The target is an Ig-like domain-containing protein from Actinomycetes.

Target sequence, possibly a single domain: MGNPRPLTPNERTTLDMLLAADFPGAVELRAQAARARVIGRCGCGCPTIDLAVDEATPRSPKKESVAVEADVPDGGLIVFVADGRLSCLEYWTTADETPTEFPPPGQITW

Starting nanobody binder, numbered sequentially along the chain: EVQLVESGGGLVKPGGSLRLSCAASGRTSSIASMAWFRQAPGKEREFVSAINRGGTTHYADSVKGRFTISRDNAKNSLYLQMNSLRAEDTAVYYCAAATEMSRNFGAKNFDYWGQGTLVTVSS

A model of the two together, with the target as the first chain:
Amino acid sequence: MGNPRPLTPNERTTLDMLLAADFPGAVELRAQAARARVIGRCGCGCPTIDLAVDEATPRSPKKESVAVEADVPDGGLIVFVADGRLSCLEYWTTADETPTEFPPPGQITW
Amino acid sequence: EVQLVESGGGLVKPGGSLRLSCAASGRTSSIASMAWFRQAPGKEREFVSAINRGGTTHYADSVKGRFTISRDNAKNSLYLQMNSLRAEDTAVYYCAAATEMSRNFGAKNFDYWGQGTLVTVSS
């Protein structure tokens, strides 16, 4: 079993860009993201990561489990929240091949 | 092993609504996720929406805000509420089920399929 790890540059860029949007609870989620660690990956080989955050940071008041959704060609990106804390950065797709990295910023629309 | 039967298709005017149902039977405890796909004449089958065992939903961009997927675990049923229907929504709609979780909703990743139900949106 591996230890929790820092986000890679690809993961960090993607998460931070999605959380830069202005929405209720975003400030809390950005504070959480600054100290977030990767605790798991999707078993399907896609770039989706499970996140753990420092419990000392405030919970987001966000009620929905989906904090941010963004569109990409043949799929989407979702930032999930559980009990007010970041829980997952997901890249889902309908493409023939499963991507191994999060998409370039230029392909992302909100 | 798993059988899927769709119902609820029909003819509706643009702007109208329909609700599709999919009844699952057989080894339904093995299902990790269920989805709706659709196929218009002359086009490839395309992803519409999925829901996994934990209740997480995904939607194709073309249907977001108009369609809602849901499931009733007690009845082993999957639903698709389709609102604000447009002519381009005309297609045969298929229910599908996968036994393994995936973030790739390509049709190849679904193990079981229904026979389809026709939805026609015409003025």
């Amino acid at each position: 079993m591996g230890n929790p790890r820092p986000l890679t540059p690809n993961e960090r860029t993607t998460l931070d860009m999605l959380l830069a949007a202005d929405f209720p609870g975003a400030v809390e989620l950005r504070a959480q993201a600054a100290r977030a660690r990767v605790i798991g990956r999707c078993g399907c080989g896609c770039p989706t990561i499970d996140l753990a955050v420092d419990e000392a940071t405030p919970r987001s008041p966000k009620k929905e489990s989906v904090a941010v959704e963004a569109d990409v060609p043949d799929g989407g990106l979702i930032v999930f929240v559980a009990d007010g804390r970041l829980s997952c950065l997901e890249y889902w797709t309908t493409a023939d091949e499963t991507p191994t990295e999060f998409p370039p910023p230029g392909q992302i629309t909100w | 092993e798993v059988q899927l039967v769709e119902s609820g298709g029909g003819l509706v005017k643009p702007g109208g609504s329909l609700r599709l149902s999919c009844a699952a039977s057989g080894r339904t405890s093995s299902i990790a996720s269920m989805a709706w796909f659709r196929q218009a004449p002359g086009k490839e089958r395309e992803f519409v929406s999925a829901i996994n065992r934990g209740g997480t939903t995904h939607y194709a961009d073309s249907v977001k805000g108009r369609f809602t997927i849901s499931r009733d675990n007690a009845k082993n049923s999957l639903y698709l509420q389709m609102n604000s229907l447009r002519a381009e929504d005309t297609a045969v709609y298929y229910c599908a089920a996968a036994t393994e979780m995936s973030r790739n909703f390509g049709a190849k990743n679904f193990d079981y399929w229904g026979q389809g139900t026709l939805v026609t949106v015409s003025s």

All structures and outcomes here are computed predictions, and no binding has been measured.

## Round 1: Arg103→Tyr

The binder's Arg103, in CDR3, forms a salt bridge with target Glu90, lies against Cys46 and Trp92, and makes a backbone hydrogen bond with Thr93. What happens when it becomes tyrosine?

Result: The variant is far less likely to bind, by the model, and the starting design stays. No reliable complex is predicted, plausibly because a neutral ring cannot replace arginine's charge pairing with Glu90.

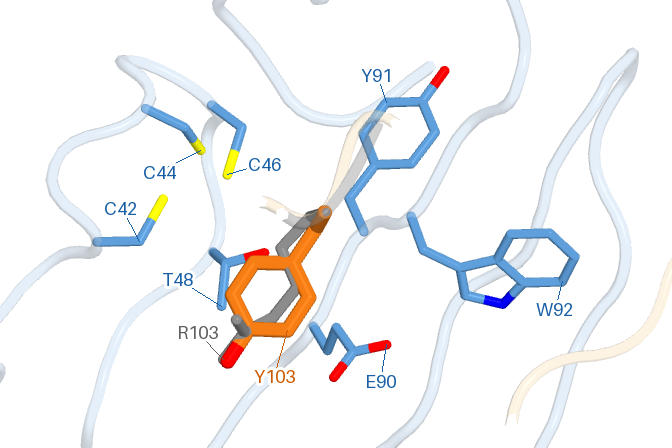
Arg103→Tyr, with the old side chain gray, the new one orange and target residues, including Cys46, Glu90 and Trp92, blue. Each close-up shows one of several predicted models, with close polar atoms joined by dashes; a bond that most other predictions lack is treated as absent in the text.

## Round 2: His58→Tyr

His58, in the binder's CDR2, hydrogen-bonds to target Glu90 and rests against Glu90 and Trp92. How does tyrosine fare here?

Result: This is a better predicted binder and becomes the best design so far. Tyr58 keeps those contacts and also reaches target Ile78. The longer aromatic side chain probably covers more of the hydrophobic strand surface while still offering Glu90 a hydrogen bond.

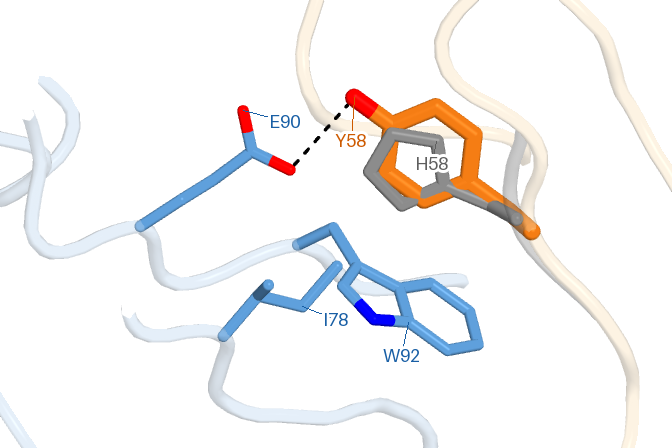
His58→Tyr beside target Ile78, Glu90 and Trp92.

## Round 3: Tyr58→Trp and Lys108→Arg

The binder's Tyr58 touches target Ile78, Glu90 and Trp92, while Lys108, in CDR3, lies against target Asp96 and hydrogen-bonds to its backbone. What if they become tryptophan and arginine?

Result: The pair makes a much poorer predicted binder, with no dependable placement on the target, and is dropped. Arginine preserves the charge, so the bulky tryptophan is the likelier cause, though the two effects are not separated.

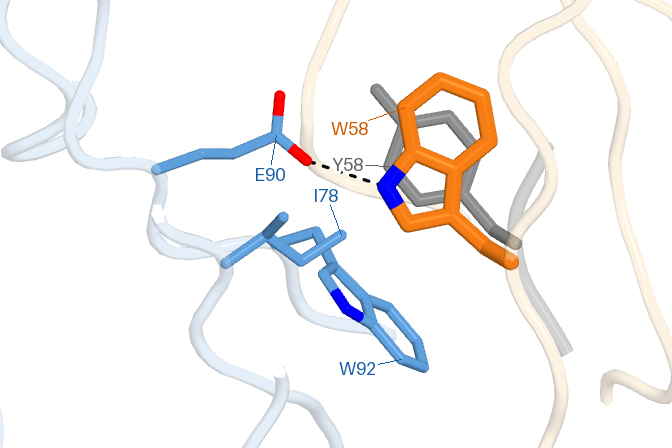
Tyr58→Trp with target Ile78, Glu90 and Trp92.

## Round 4: Asn104→His

Asn104, in the binder's CDR3, sits against target Thr93 and hydrogen-bonds to Thr98 and the backbone of Ala95. What does histidine do in its place?

Result: By the model, binding is far less likely, so Asn104 stays. His104 touches Thr93 and bonds to Thr98 but loses the bond to Ala95. The binder's Lys108 also loses its bond to target Asp96, and framework residue Phe47 leaves target Trp92. The ring may fit this target loop badly enough to shift other contacts.

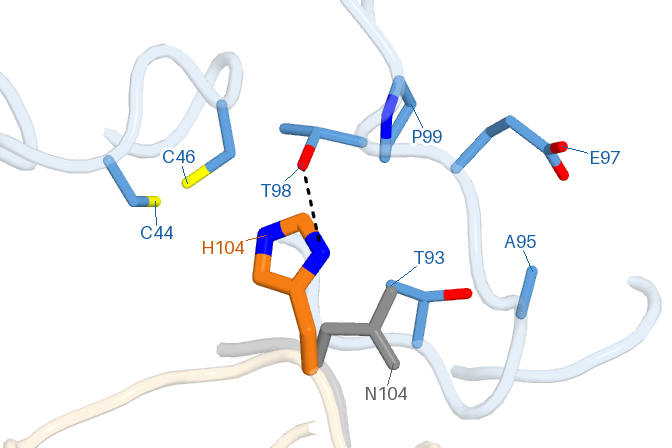
Asn104→His among target residues including Thr93, Ala95 and Thr98.

## Round 5: Asn104→Lys

What if the binder's Asn104, with its hydrogen bonds to target Ala95 and Thr98, becomes lysine?

Result: Lysine gives a poorer predicted binder and is not kept. It lies against target Thr93 and Thr98 but makes neither hydrogen bond. Other contacts are both gained and lost, including a new backbone bond from binder Gly106 to target Thr94. Lysine is probably too long to reproduce asparagine's bonding geometry.

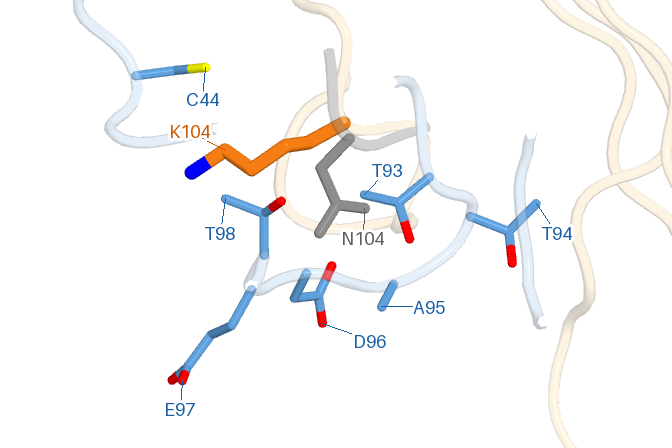
Asn104→Lys near target Thr93, Ala95 and Thr98.

## Round 6: Gly106→Ala

The binder's Gly106, in CDR3, only grazes target Thr93 and Thr94. What is the effect of alanine?

Result: The model finds the variant about as likely to bind, and glycine stays. Ala106 brushes the target from Thr93 to Asp96, which suggests that a methyl group has room but adds little.

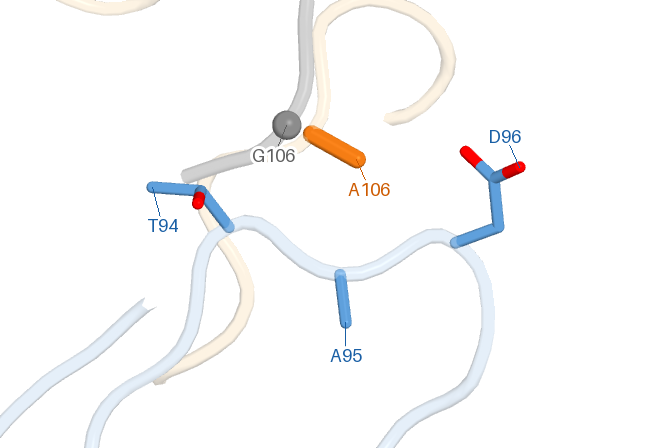
Gly106→Ala beside target Thr94, Ala95 and Asp96.

## Round 7: Phe105→Asn and Lys108→His

In the binder's CDR3, Phe105 rests on target Trp92 and makes a backbone hydrogen bond with Thr93, while Lys108 contacts target Asp96. How do asparagine at 105 and histidine at 108 compare?

Result: This design is much less likely to bind, by the model, and is discarded. No convincing complex emerges. Removing the aromatic partner of Trp92 is a plausible cause, but the substitution at 108 may contribute.

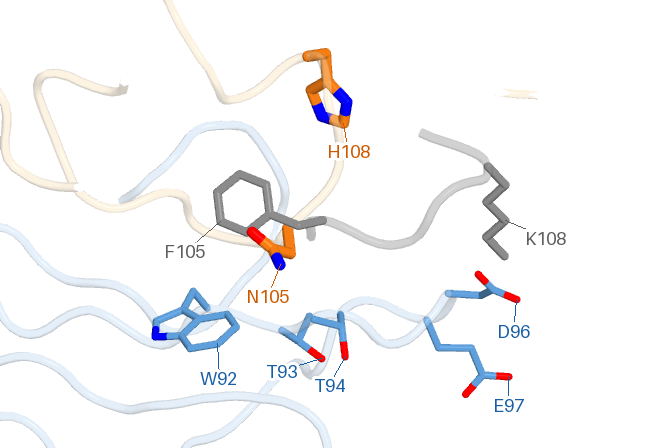
Phe105→Asn and Lys108→His with target residues including Trp92, Thr93 and Asp96.

## Round 8: Thr56→Ile

Thr56, in the binder's CDR2, leans on target Phe80. What follows when it becomes isoleucine?

Result: Predicted binding is essentially unchanged, and Thr56 remains. Isoleucine meets the same Phe80 and finds no new partner, so extra hydrophobicity seems to offer little here.

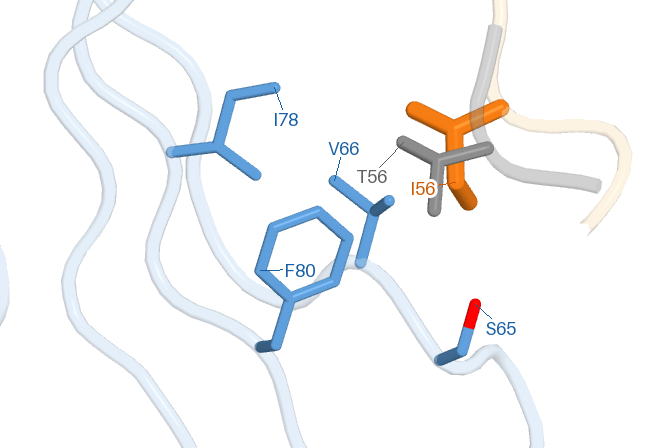
Thr56→Ile near target Ser65, Val66, Ile78 and Phe80.

## Round 9: Asn104→Leu and Lys108→His

The binder's Asn104 hydrogen-bonds to target Ala95 and Thr98, and its Lys108 to the backbone of target Asp96. What if they become leucine and histidine?

Result: The variant is a poorer predicted binder, and neither substitution is kept. Leu104 touches target Cys44 and Thr98, and His108 touches Asp96, all without hydrogen bonds. Binder Phe47 also parts from target Trp92, and binder Tyr58 from target Ile78. The missing polar bonds may explain the decline, though each substitution's share is unknown.

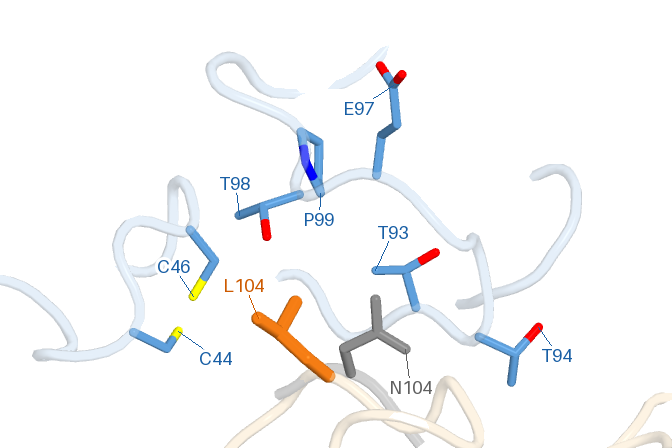
Asn104→Leu among target residues including Cys44, Thr93 and Thr98.

## Round 10: Asn104→Gln

The binder's Asn104 links target Ala95 and Thr98 through hydrogen bonds. How does glutamine, the same amide on a longer side chain, perform?

Result: Binding becomes less likely, by the model, so asparagine is retained. Gln104 lies against target Thr93 and Thr98 but trades both original bonds for one to Thr93. The amide's reach appears to matter as well as its chemistry.

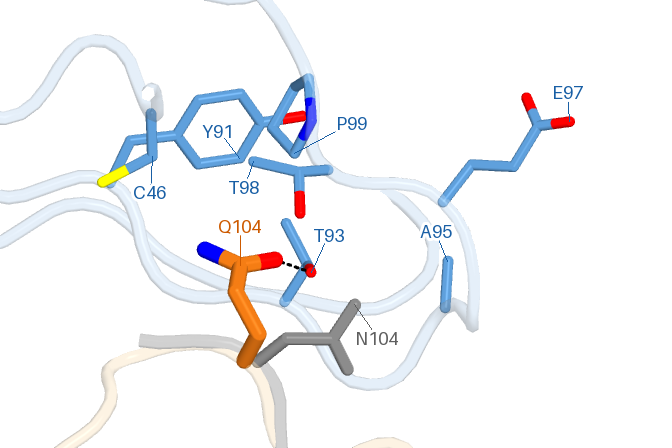
Asn104→Gln near target Thr93, Ala95 and Thr98.

## Round 11: Gly106→Val and Lys108→Thr

The binder's Gly106 skims target Thr93 and Thr94, and its Lys108 bonds to the backbone of target Asp96. What do valine at 106 and threonine at 108 do together?

Result: They make a poorer predicted binder and are set aside. Val106 has only light contact, Thr108 has no lasting contact, and binder Asn104 bonds to the backbone of target Thr93 in place of Thr98. Two branched side chains may distort CDR3, but neither can be blamed alone.

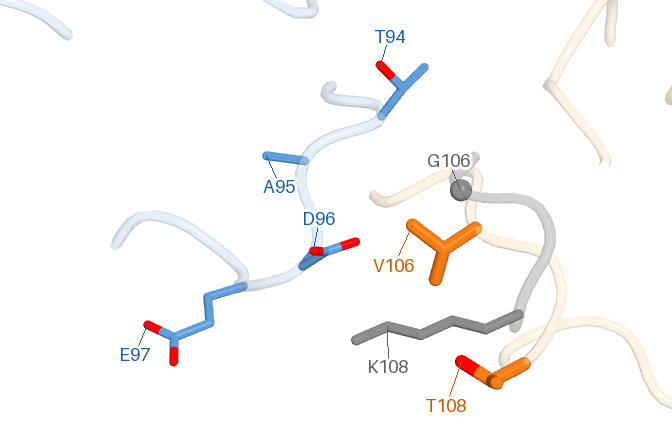
Gly106→Val and Lys108→Thr beside target Thr94, Ala95, Asp96 and Glu97.

## Round 12: Tyr58→Lys

The binder's Tyr58 covers target Ile78 and Trp92 and hydrogen-bonds to Glu90. What happens with a positively charged lysine here?

Result: The model rates this variant far less likely to bind and cannot place it with confidence, so Tyr58 stays. Lysine could in principle pair with Glu90, but it lacks the broad ring that seems to suit Ile78 and Trp92.

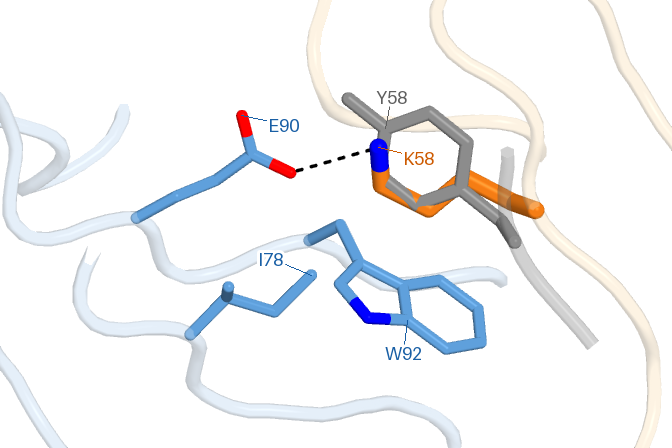
Tyr58→Lys with target Ile78, Glu90 and Trp92.

## Round 13: Asn109→Lys

Asn109, in the binder's CDR3, has no consistent contact with the target. What does lysine do at this position?

Result: The variant is more likely to bind, by the model, and becomes the best design so far. Lys109 only brushes target Thr98, and binder Lys108 loses its hydrogen bond to target Asp96, so the contacts do not explain the gain. Longer-range attraction to the target's acidic Asp96 and Glu97 is one possibility.

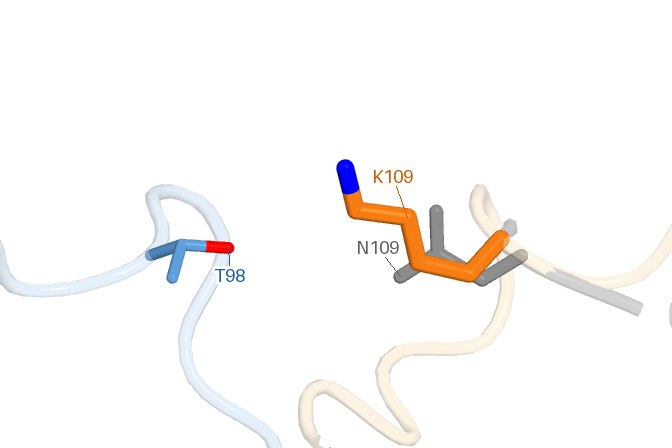
Asn109→Lys near target Thr98.

## Round 14: Tyr58→Leu

What if the binder's Tyr58, which lies on target Ile78 and Trp92 and bonds to Glu90, becomes leucine?

Result: Leucine yields a far poorer predicted binder, with no trustworthy bound arrangement, and is rejected. Hydrophobicity alone appears insufficient, since leucine has neither a flat ring nor a hydrogen-bonding group for Glu90.

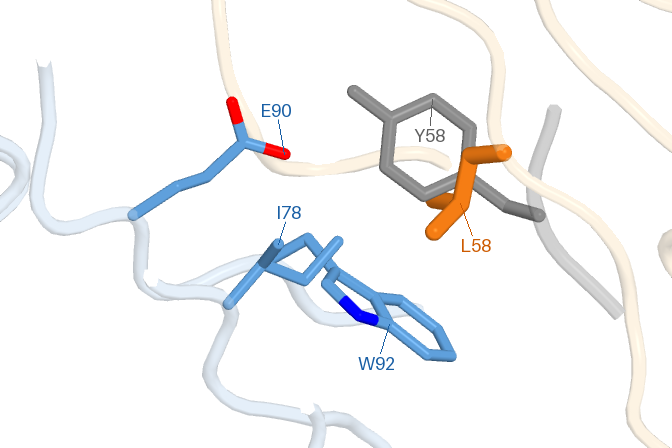
Tyr58→Leu beside target Ile78, Glu90 and Trp92.

## Round 15: Tyr58→Phe and Gly106→Thr

The binder's Tyr58 contacts target Ile78, Glu90 and Trp92, and its Gly106 lightly touches target Thr93 and Thr94. How do phenylalanine at 58 and threonine at 106 fare?

Result: By the model, the pair is much less likely to bind, and it is not carried forward. The prediction settles on no reliable complex. Phenylalanine lacks the hydroxyl for bonding to Glu90, and branched threonine may crowd CDR3, so either or both could be responsible.

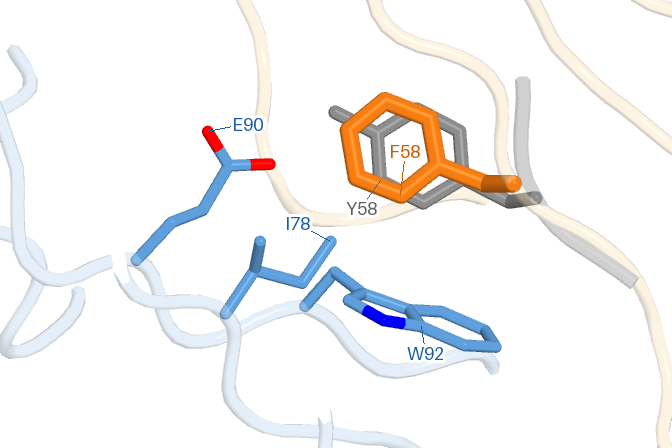
Tyr58→Phe with target Ile78, Glu90 and Trp92.

## Round 16: Ser33→Asn and Gly106→Asn

Ser33, in the binder's CDR1, makes no lasting target contact, and its Gly106 just reaches target Thr93 and Thr94. What if both become asparagine?

Result: A better predicted binder emerges, and it is now the best design so far. Asn106 hydrogen-bonds to target Asp96 and the backbone of Thr94, while Asn33 finds no regular partner on the target. The new bonds are a likely reason for the gain, although neither substitution is tested alone.

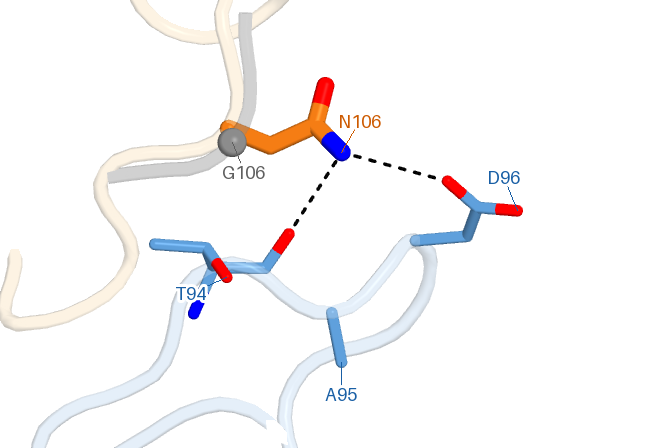
Gly106→Asn beside target Thr94, Ala95 and Asp96.

## Round 17: Met101→Glu and Asn106→Ala

In the binder's CDR3, Met101 grazes target Cys44, and Asn106 bonds to target Thr94 and Asp96. What comes of glutamate at 101 and alanine at 106?

Result: The design is less likely to bind, by the model, and both substitutions are dropped. Glu101 has no stable target contact, and Ala106 merely brushes the loop. This fits a role for the Asn106 hydrogen bonds, though adding negative charge near an acidic site may also hurt.

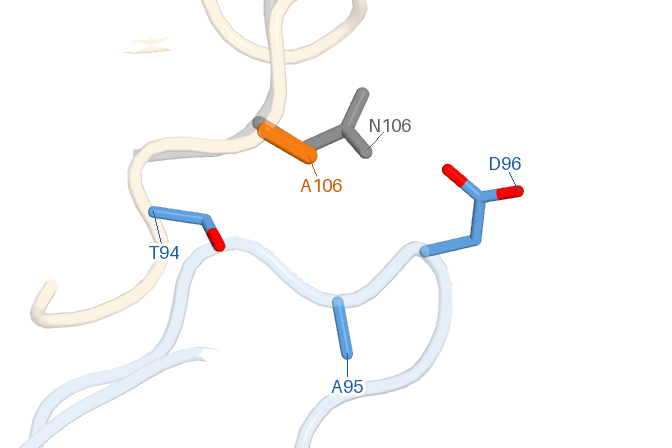
Asn106→Ala near target Thr94, Ala95 and Asp96.

## Which design ranks highest?

The design from round 16 is the best overall and a far better predicted binder than the start. It carries Ser33→Asn, His58→Tyr, Gly106→Asn and Asn109→Lys, and its interface is modelled with confidence.

Final sequence: EVQLVESGGGLVKPGGSLRLSCAASGRTSSIANMAWFRQAPGKEREFVSAINRGGTTYYADSVKGRFTISRDNAKNSLYLQMNSLRAEDTAVYYCAAATEMSRNFNAKKFDYWGQGTLVTVSS

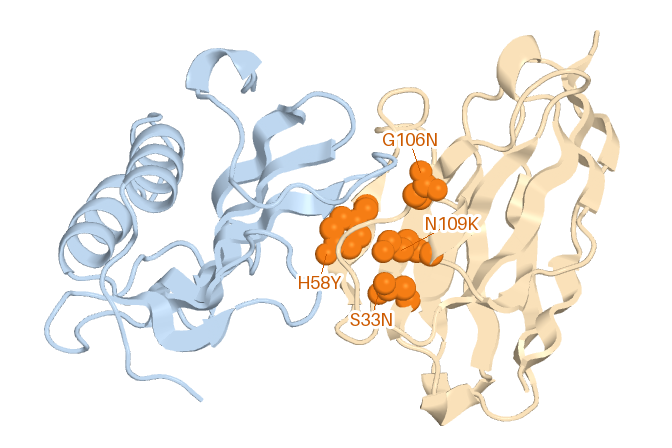
The final complex, with the target pale blue, the binder pale orange and the side chains that differ from the start as orange spheres.

## What does this target want from a binder?

On the target's strands, the predictions favor covering Ile78 and Trp92 while giving Glu90 polar partners. Tyrosine at binder position 58 does both, Arg103 supplies the salt bridge, and Phe105 sets another ring against Trp92. The backbones of Arg103 and Phe105 also pair with target Thr93. At binder position 56, threonine and isoleucine serve about equally against target Phe80.

Along the target loop from Thr94 to Thr98, the predictions favor short amides that form hydrogen bonds: asparagine at binder position 104 and probably at 106, where it arrives together with Asn33. Lysine at 109 is also favored, despite little direct contact.

The predictions argue against lysine or leucine at 58, tyrosine at 103, and histidine, lysine or glutamine at 104. Tryptophan or phenylalanine at 58, glutamate at 101, leucine at 104, asparagine at 105, branched side chains at 106 and replacements for Lys108 also look unfavorable, but less certainly, because each appears only alongside another substitution.